Side-chain replacements in a minibinder against ribosomal protein bL17

The target was bL17, a protein of the large subunit of the bacterial ribosome. Its site consisted mainly of helical surface, with a neighboring strand and loop, and mixed histidines and basic residues with small polar and aliphatic ones.

Target sequence: MKQAKLGRTAGHRRALFRSIITALILHERIHTTEAKAKQVRPLAEEIISLAKRGDLPARRLAAATVQDKEALKKLFETIGPKYRDRQGGYTRIVRLAPRRGDAAPVVILELV

Starting binder, 93 residues: MTEIERLEEILIELDEVFGSKEVSVFEELLDRLGKIGKGFSEEQEEKLKKAKKALAKFIELLKKEGKPSLKADFYLLDVMEILFDLIEEAEEQ

Predicted complex (target, then binder):
């Protein structure tokens, strides 16, 4: 099939969002724009849900997004177990500089 | 072939090497980024200049610290976000 008409090239979107998620795992909080934080957040929460499973298929699926070996290790050995008893809501967005009228809002995307 | 396609290649490669300690891979990417500039508006050229400076700062920190620190990765993500925005703007035109 084909069809994802949104974004003519998915490669740059995938590249940015993978790196944001990797940095989020390594540093547990990052700065980005509000628009990008909102777009990446569902993927980040999905990755943490895979870490909660902890099995080999989950690790293989997460590795497609989290390529850094240190980040993938932290994801499955520390972050997943931390959220074992939580159902969603593993990230939050904290707004920093609410307005400049014409500037994209900057936020912190962080692990709860 | 196009300048936007070259920006996209650089962004994809930055992701592929994200977390690397190898300064030379980032220096090669900075050199390629430095050769991009034709066909952009004045505002887009300023964004590109900021991206080049941020990547240079990342390389400086990587050389000094020997590994990607939180501060270094802040600059690297800044580069990637600027390139992302330039590519998105071109797609919306």
């Amino acid at each position: 099939m084909k069809q994802a008409k949104l974004g003519r090239t998915a490669g740059h979107r995938r590249a940015l969002f993978r790196s944001i998620i990797t940095a989020l795992i390594l540093h547990e909080r990052i700065h980005t724009t509000e628009a990008k934080a909102k777009q990446v957040r569902p993927l980040a929460e999905e990755i943490i849900s895979l870490a909660k499973r902890g099995d080999l298929p989950a690790r293989r699926l997460a590795a497609a997004t989290v390529q850094d070996k240190e980040a993938l290790k932290k994801l499955f050995e520390t972050i997943g177990p931390k959220y074992r008893d939580r159902q969603g809501g593993y990230t939050r967005i904290v707004r920093l500089a609410p307005r400049r009228g014409d500037a994209a809002p900057v936020v912190i995307l962080e692990l709860v | 072939m196009t300048e936007i396609e070259r920006l996209e290649e650089i962004l994809i490669e930055l992701d592929e090497v994200f977390g690397s300690k190898e300064v030379s891979v980032f220096e090669e990417l900075l050199d390629r980024l430095g050769k991009i500039g034709k066909g952009f508006s004045e505002e887009q050229e300023e964004k590109l200049k900021k991206a080049k400076k941020a990547l240079a700062k990342f390389i400086e920190l990587l050389k000094k610290e020997g590994k990607p620190s939180l501060k270094a990765d802040f600059y690297l993500l800044d580069v990637m976000e600027i390139l992302f925005d330039l590519i998105e703007e071109a797609e919306e035109q």

The binder met this site through helix 1, the loop after it, and helix 4. All structures and binding effects described here were computed rather than measured, and come from a model's assessment of each predicted interface. Each candidate was made from the working design, the best one so far, and took its place only if predicted to bind more tightly.

The first candidate carried I87D in helix 4, where isoleucine had rested against target H12. It was predicted to bind far more weakly, and the binder could no longer be placed reliably on the target. A short, charged side chain may suit this spot poorly, but there were no dependable contacts to show why.

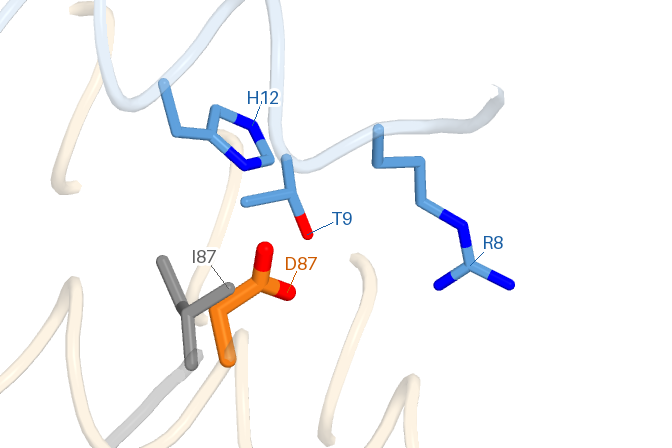
I87D is shown near target R8, T9 and H12, with the old side chain in gray, the new one in orange and the target's residues in blue. Here and below, any dashes link polar atoms that lie close in one sampled model; only those that persist from model to model count as bonds in the text.

Next door, E88I replaced a glutamate that formed a hydrogen bond with target H12. This was predicted to impair binding severely. The isoleucine only grazed target T9, and binder I12 lost its contact with target G11. A hydrocarbon side chain cannot form a hydrogen bond, which probably accounted for part of the loss.

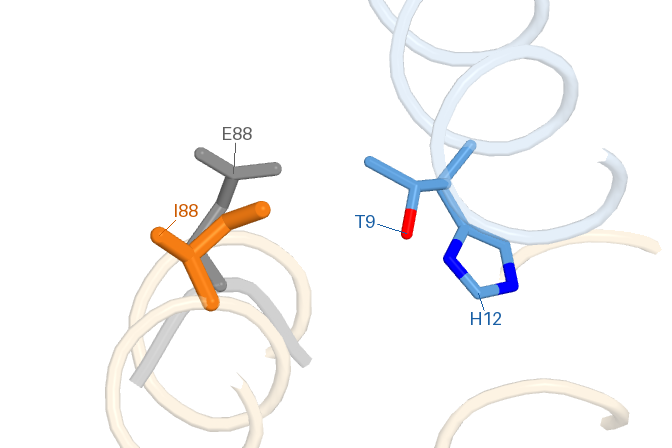
E88I is shown with target T9 and H12.

I87L exchanged the isoleucine lying against target H12 for its isomer. The candidate was predicted to bind much more weakly. Leucine still touched H12, so the contacts did not explain the result, although the two side chains do branch at different points.

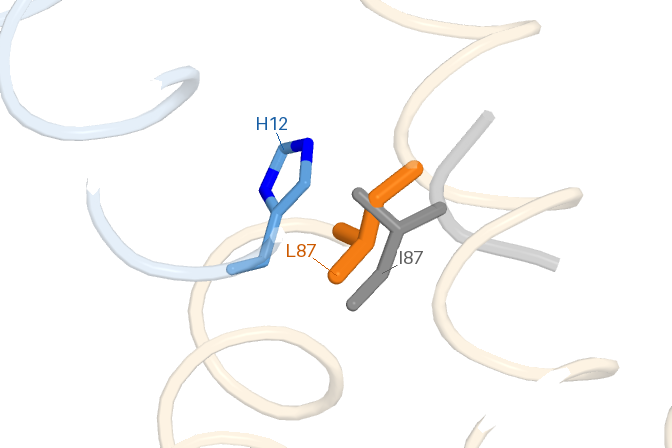
I87L is shown beside target H12.

In the loop after helix 1, F18I replaced a phenylalanine that lay across target S19, T22 and A23. The replacement was predicted to be highly damaging. Isoleucine reached only S19, suggesting that a shorter side chain, branched close to the backbone, could not span this stretch of the target helix.

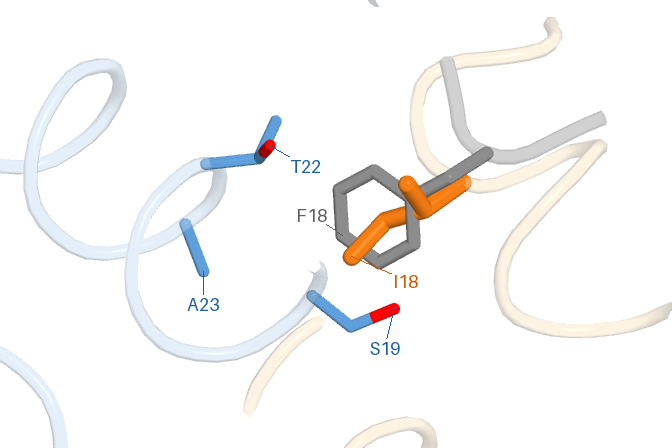
F18I is shown with target S19, T22 and A23.

F84L altered a helix 4 residue whose ring sat among target H12, R13, L16 and K36. Much weaker binding was predicted. Leucine kept H12 and R13 but gave up L16 and K36. Contacts also shifted elsewhere: binder I87 parted from target H12, for example, while binder L70 met target R29. The broad ring probably filled a space that leucine could not.

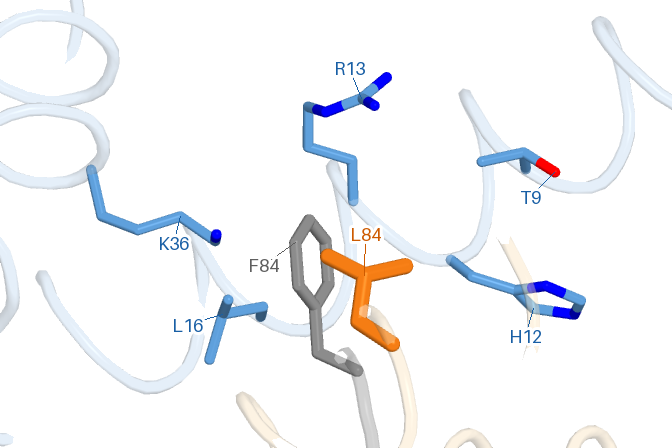
F84L is shown among target T9, H12, R13, L16 and K36.

On helix 1, E8R reversed the charge of a residue that touched target H12. It was predicted to be tolerated, with no clear gain, so the starting binder remained the working design. The arginine lay against target R8 and H12 and formed a hydrogen bond to the latter, while binder E88 gained a salt bridge to target R13. Bringing positive charge to a basic surface may have offset these additions.

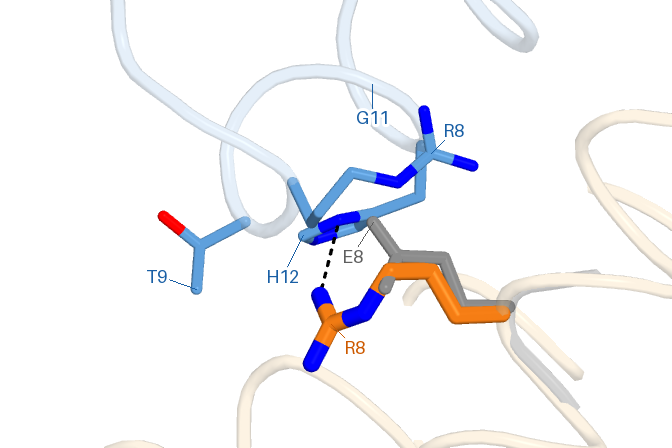
E8R on the binder is shown with target R8, T9, G11 and H12.

Near the start of helix 4, L70R replaced a leucine in contact with target H27. This candidate was predicted to bind more tightly and became the working design. Arginine leaned on the same histidine, so the contacts offered no clear explanation. A long chain with a polar tip may have suited this end of the interface better than a purely hydrophobic one.

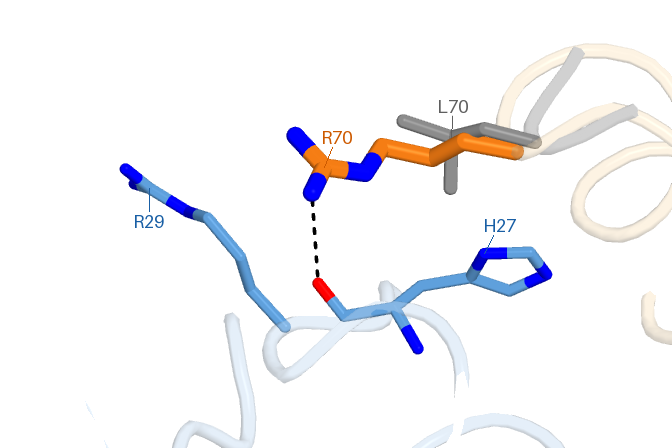
L70R is shown with target H27 and R29.

With R70 in place, E91Q removed the charge from a glutamate at the far end of helix 4, which now only brushed target K5, R8 and H12. Predicted binding was about the same. Glutamine settled against target T9, while a salt bridge between binder E5 and target R8 disappeared. These changes may have balanced out or simply mattered little.

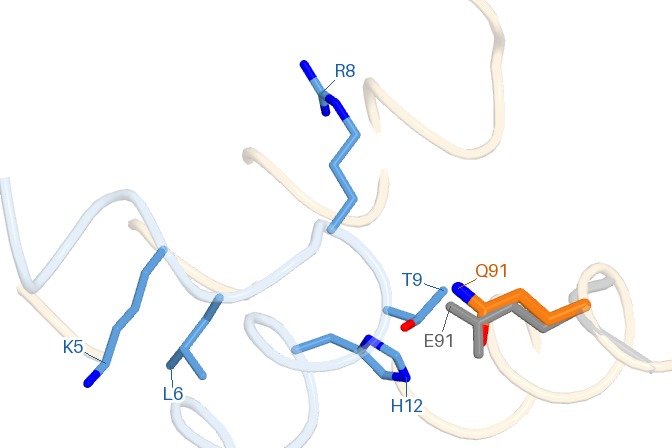
E91Q is shown with target K5, L6, R8, T9 and H12.

F18L put leucine in place of the loop phenylalanine that covered target S19, T22 and A23. It was predicted to impair binding. Leucine held on to S19 and T22 but fell short of A23. The penalty was smaller than isoleucine's had been in the starting binder, consistent with a need to cover the whole patch.

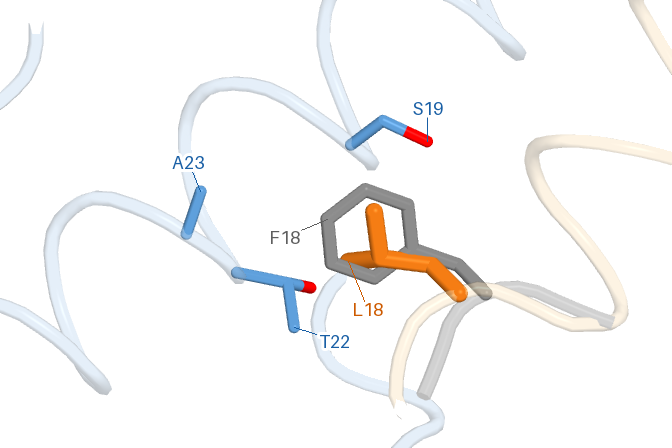
F18L is shown with target S19, T22 and A23.

In helix 4, F74Q replaced a ring that rested on H31 in the target's strand. The replacement was predicted to be advantageous, and it joined L70R in the working design. Glutamine kept the contact with H31 and added a hydrogen bond to its backbone, although binder E5 lost its salt bridge to target R8. An amide can pair with backbone groups left free along a strand, a likely source of the gain.

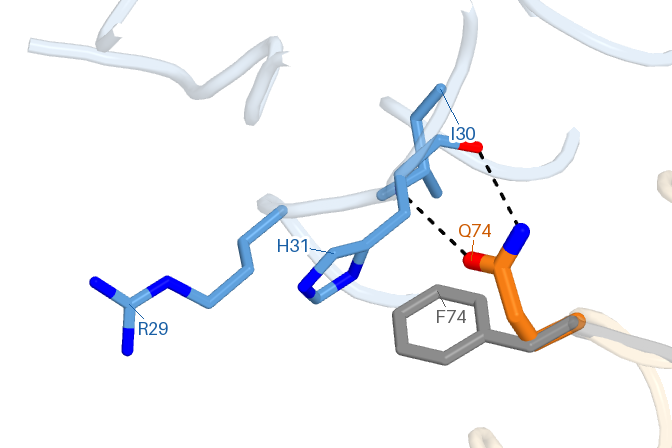
F74Q is shown with target R29, I30 and H31.

The next candidate, F18M, placed methionine where phenylalanine spanned target S19, T22 and A23. It was predicted to bind about as tightly as the working design, which kept F18. Methionine preserved the same contacts, including A23. Taken with the isoleucine and leucine results, this suggested that reach mattered more here than aromatic character.

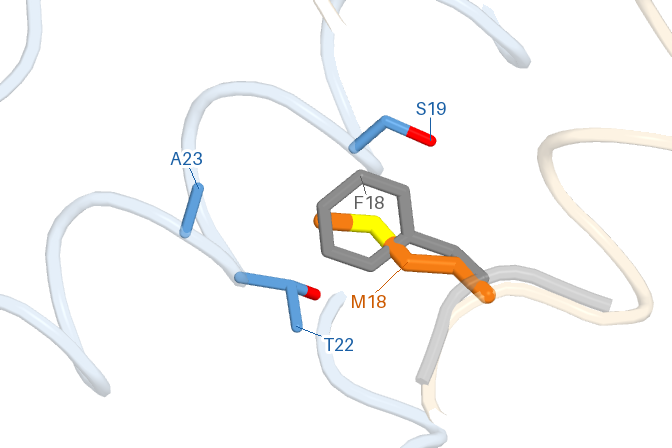
F18M is shown with target S19, T22 and A23.

D15Y changed a helix 1 aspartate that touched target A15, formed a salt bridge with target R18 and hydrogen-bonded to target S19. The candidate was predicted to bind more weakly. Tyrosine lay against target H12, A15 and L16 and bonded to the backbone of H12. Some contacts appeared elsewhere, but the losses included binder F18 with target A23 and binder M80 with target L16. The new interactions apparently could not make up for the missing polar bonds and the disturbed neighbors.

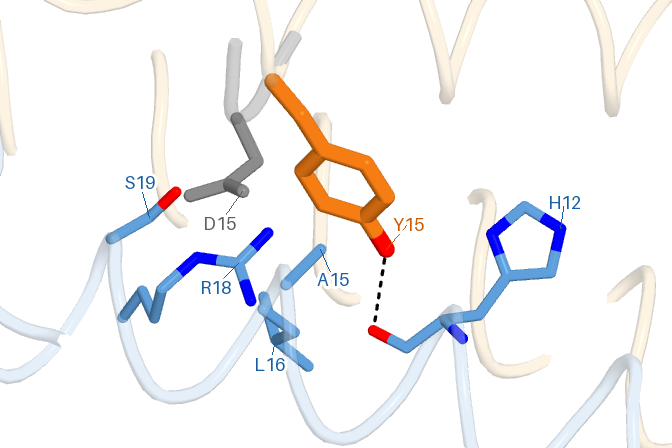
D15Y is shown with target H12, A15, L16, R18 and S19.

In the loop before helix 4, S69D added a negative charge where serine made only glancing contact with target H27. The effect on binding was predicted to be neutral. Aspartate came no more firmly against H27, which probably left its charge little to do. Binder E8 lost contact with target H12 at no evident cost.

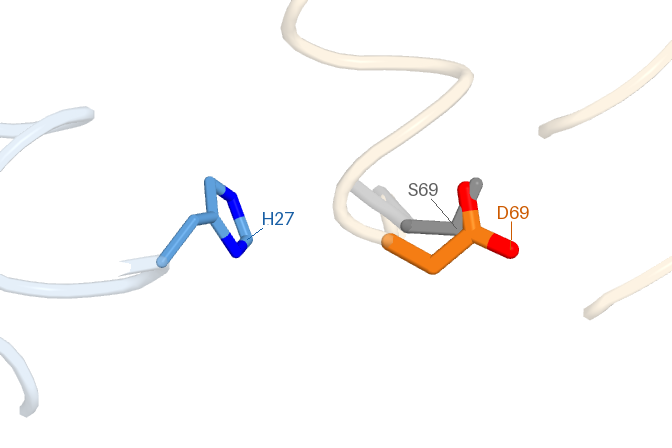
S69D is shown beside target H27.

S69N put an uncharged amide at the same position on the fringe of target H27. Predicted binding hardly changed. Asparagine also just skimmed the histidine, and a new backbone hydrogen bond between binder D15 and target Q67 brought no clear benefit. Position 69 seemed too peripheral to distinguish these small polar residues.

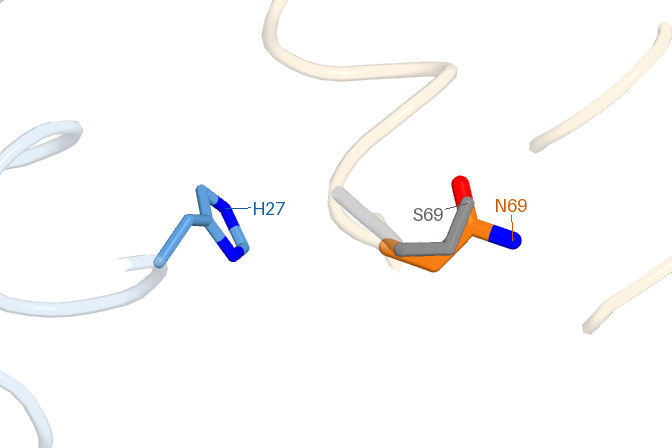
S69N is shown beside target H27.

I87K introduced lysine where the helix 4 isoleucine met target H12. It was predicted to be tolerated, without improving binding. Lysine maintained the contact, perhaps using its flexible hydrocarbon stem. Leucine had also kept that contact and fared badly, though in the starting binder, so neither touching H12 nor hydrophobicity alone explained this position.

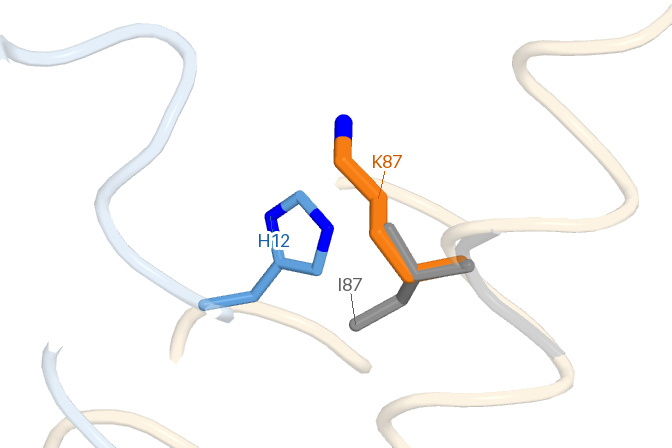
I87K is shown beside target H12.

E91H replaced the glutamate near the end of helix 4, which in this working design lightly touched target T9 and H12. The candidate was predicted to bind about equally well. Histidine rested on T9, as glutamine had, suggesting that closer contact with this threonine added little.

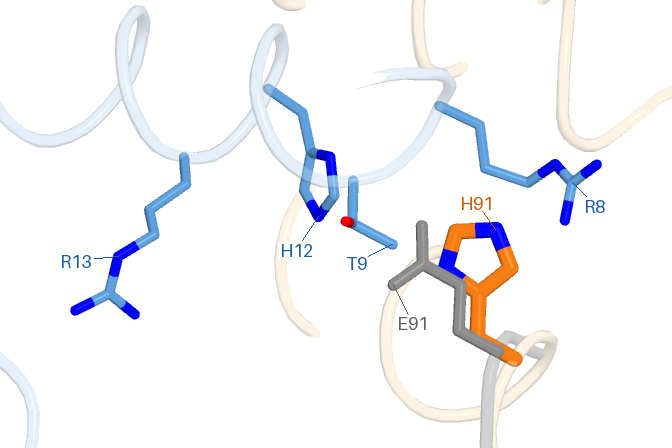
E91H is shown with target R8, T9, H12 and R13.

Back on helix 1, E8K substituted lysine for the glutamate lying against target H12. This was predicted to leave binding essentially unchanged. Lysine made the same contact. Since glutamate, arginine and lysine all served, the sign of the charge appeared unimportant here.

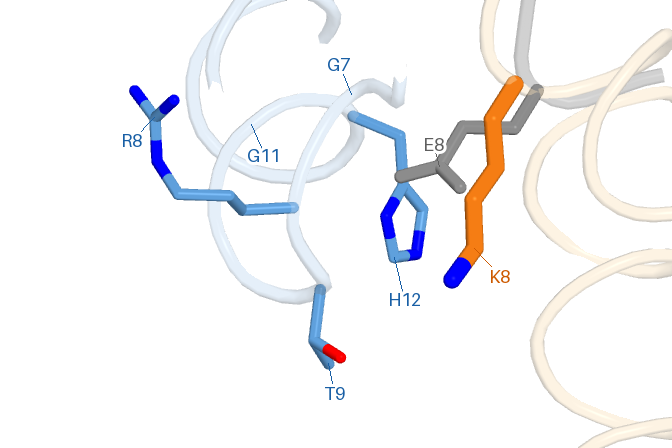
E8K on the binder is shown with target G7, R8, T9, G11 and H12.

G19I added a branched side chain to the loop after helix 1, where glycine had scarcely reached target D68. It was predicted to impair binding. Isoleucine pressed against D68, while binder F18 lost target A23 and binder E8 lost target H12. The loop may have needed glycine's conformational freedom to position F18, and a hydrophobic group is also a poor partner for aspartate.

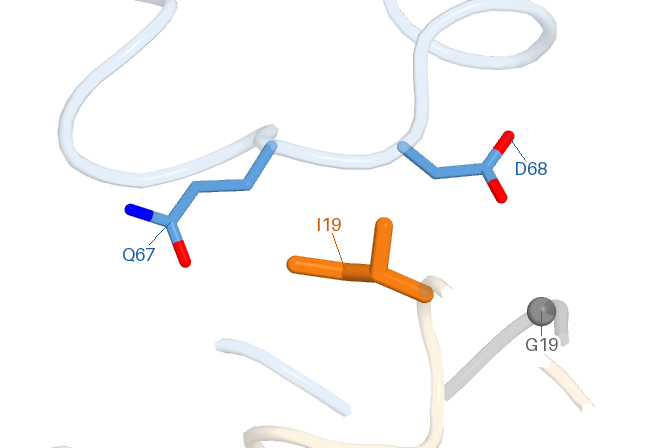
G19I is shown with target Q67 and D68.

The best design overall carried L70R/F74Q. It was predicted to bind far more tightly than the starting binder, and its interface was modelled with confidence.

Final sequence: MTEIERLEEILIELDEVFGSKEVSVFEELLDRLGKIGKGFSEEQEEKLKKAKKALAKFIELLKKEGKPSRKADQYLLDVMEILFDLIEEAEEQ

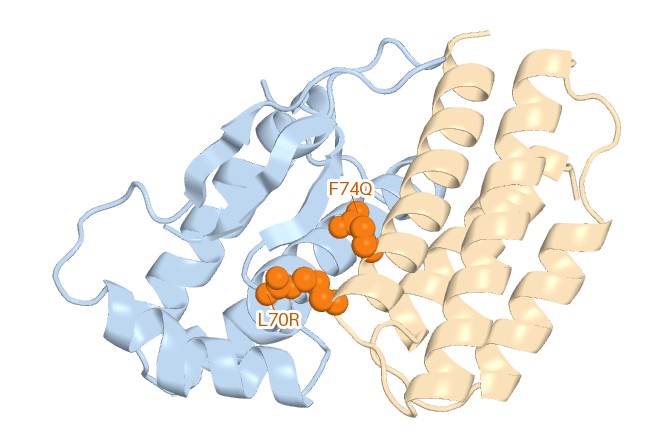
The whole final complex is shown with the target in pale blue, the binder in pale orange and the side chains that differ from the start as orange spheres.

For this target, the predictions favored a hydrophobic center with enough reach to cover the helical surface. Binder position 84 did better with phenylalanine than leucine against target H12, R13, L16 and K36. Position 18 needed phenylalanine or methionine, long enough to extend across target S19 and T22 to A23. Binder L77 and M80 completed this center, and binder D73, E81 and D85 made polar bonds to target H27, T32 and K36, respectively, but none of these was varied.

Around the center, the predictions favored polar side chains with specific partners: aspartate at binder position 15 for target R18 and S19, glutamate at 88 for target H12 and R13, glutamine at 74 for the backbone of target H31, and arginine at 70 against target H27. Binder positions 8, 69 and 91 accepted the polar alternatives tried without gain, and position 87 accepted isoleucine or lysine. The changes to avoid, by these predictions, were shorter aliphatic side chains at 18 or 84, tyrosine or isoleucine in place of the acids at 15 and 88, respectively, aspartate or leucine at 87, and a bulky branched residue in place of glycine at 19.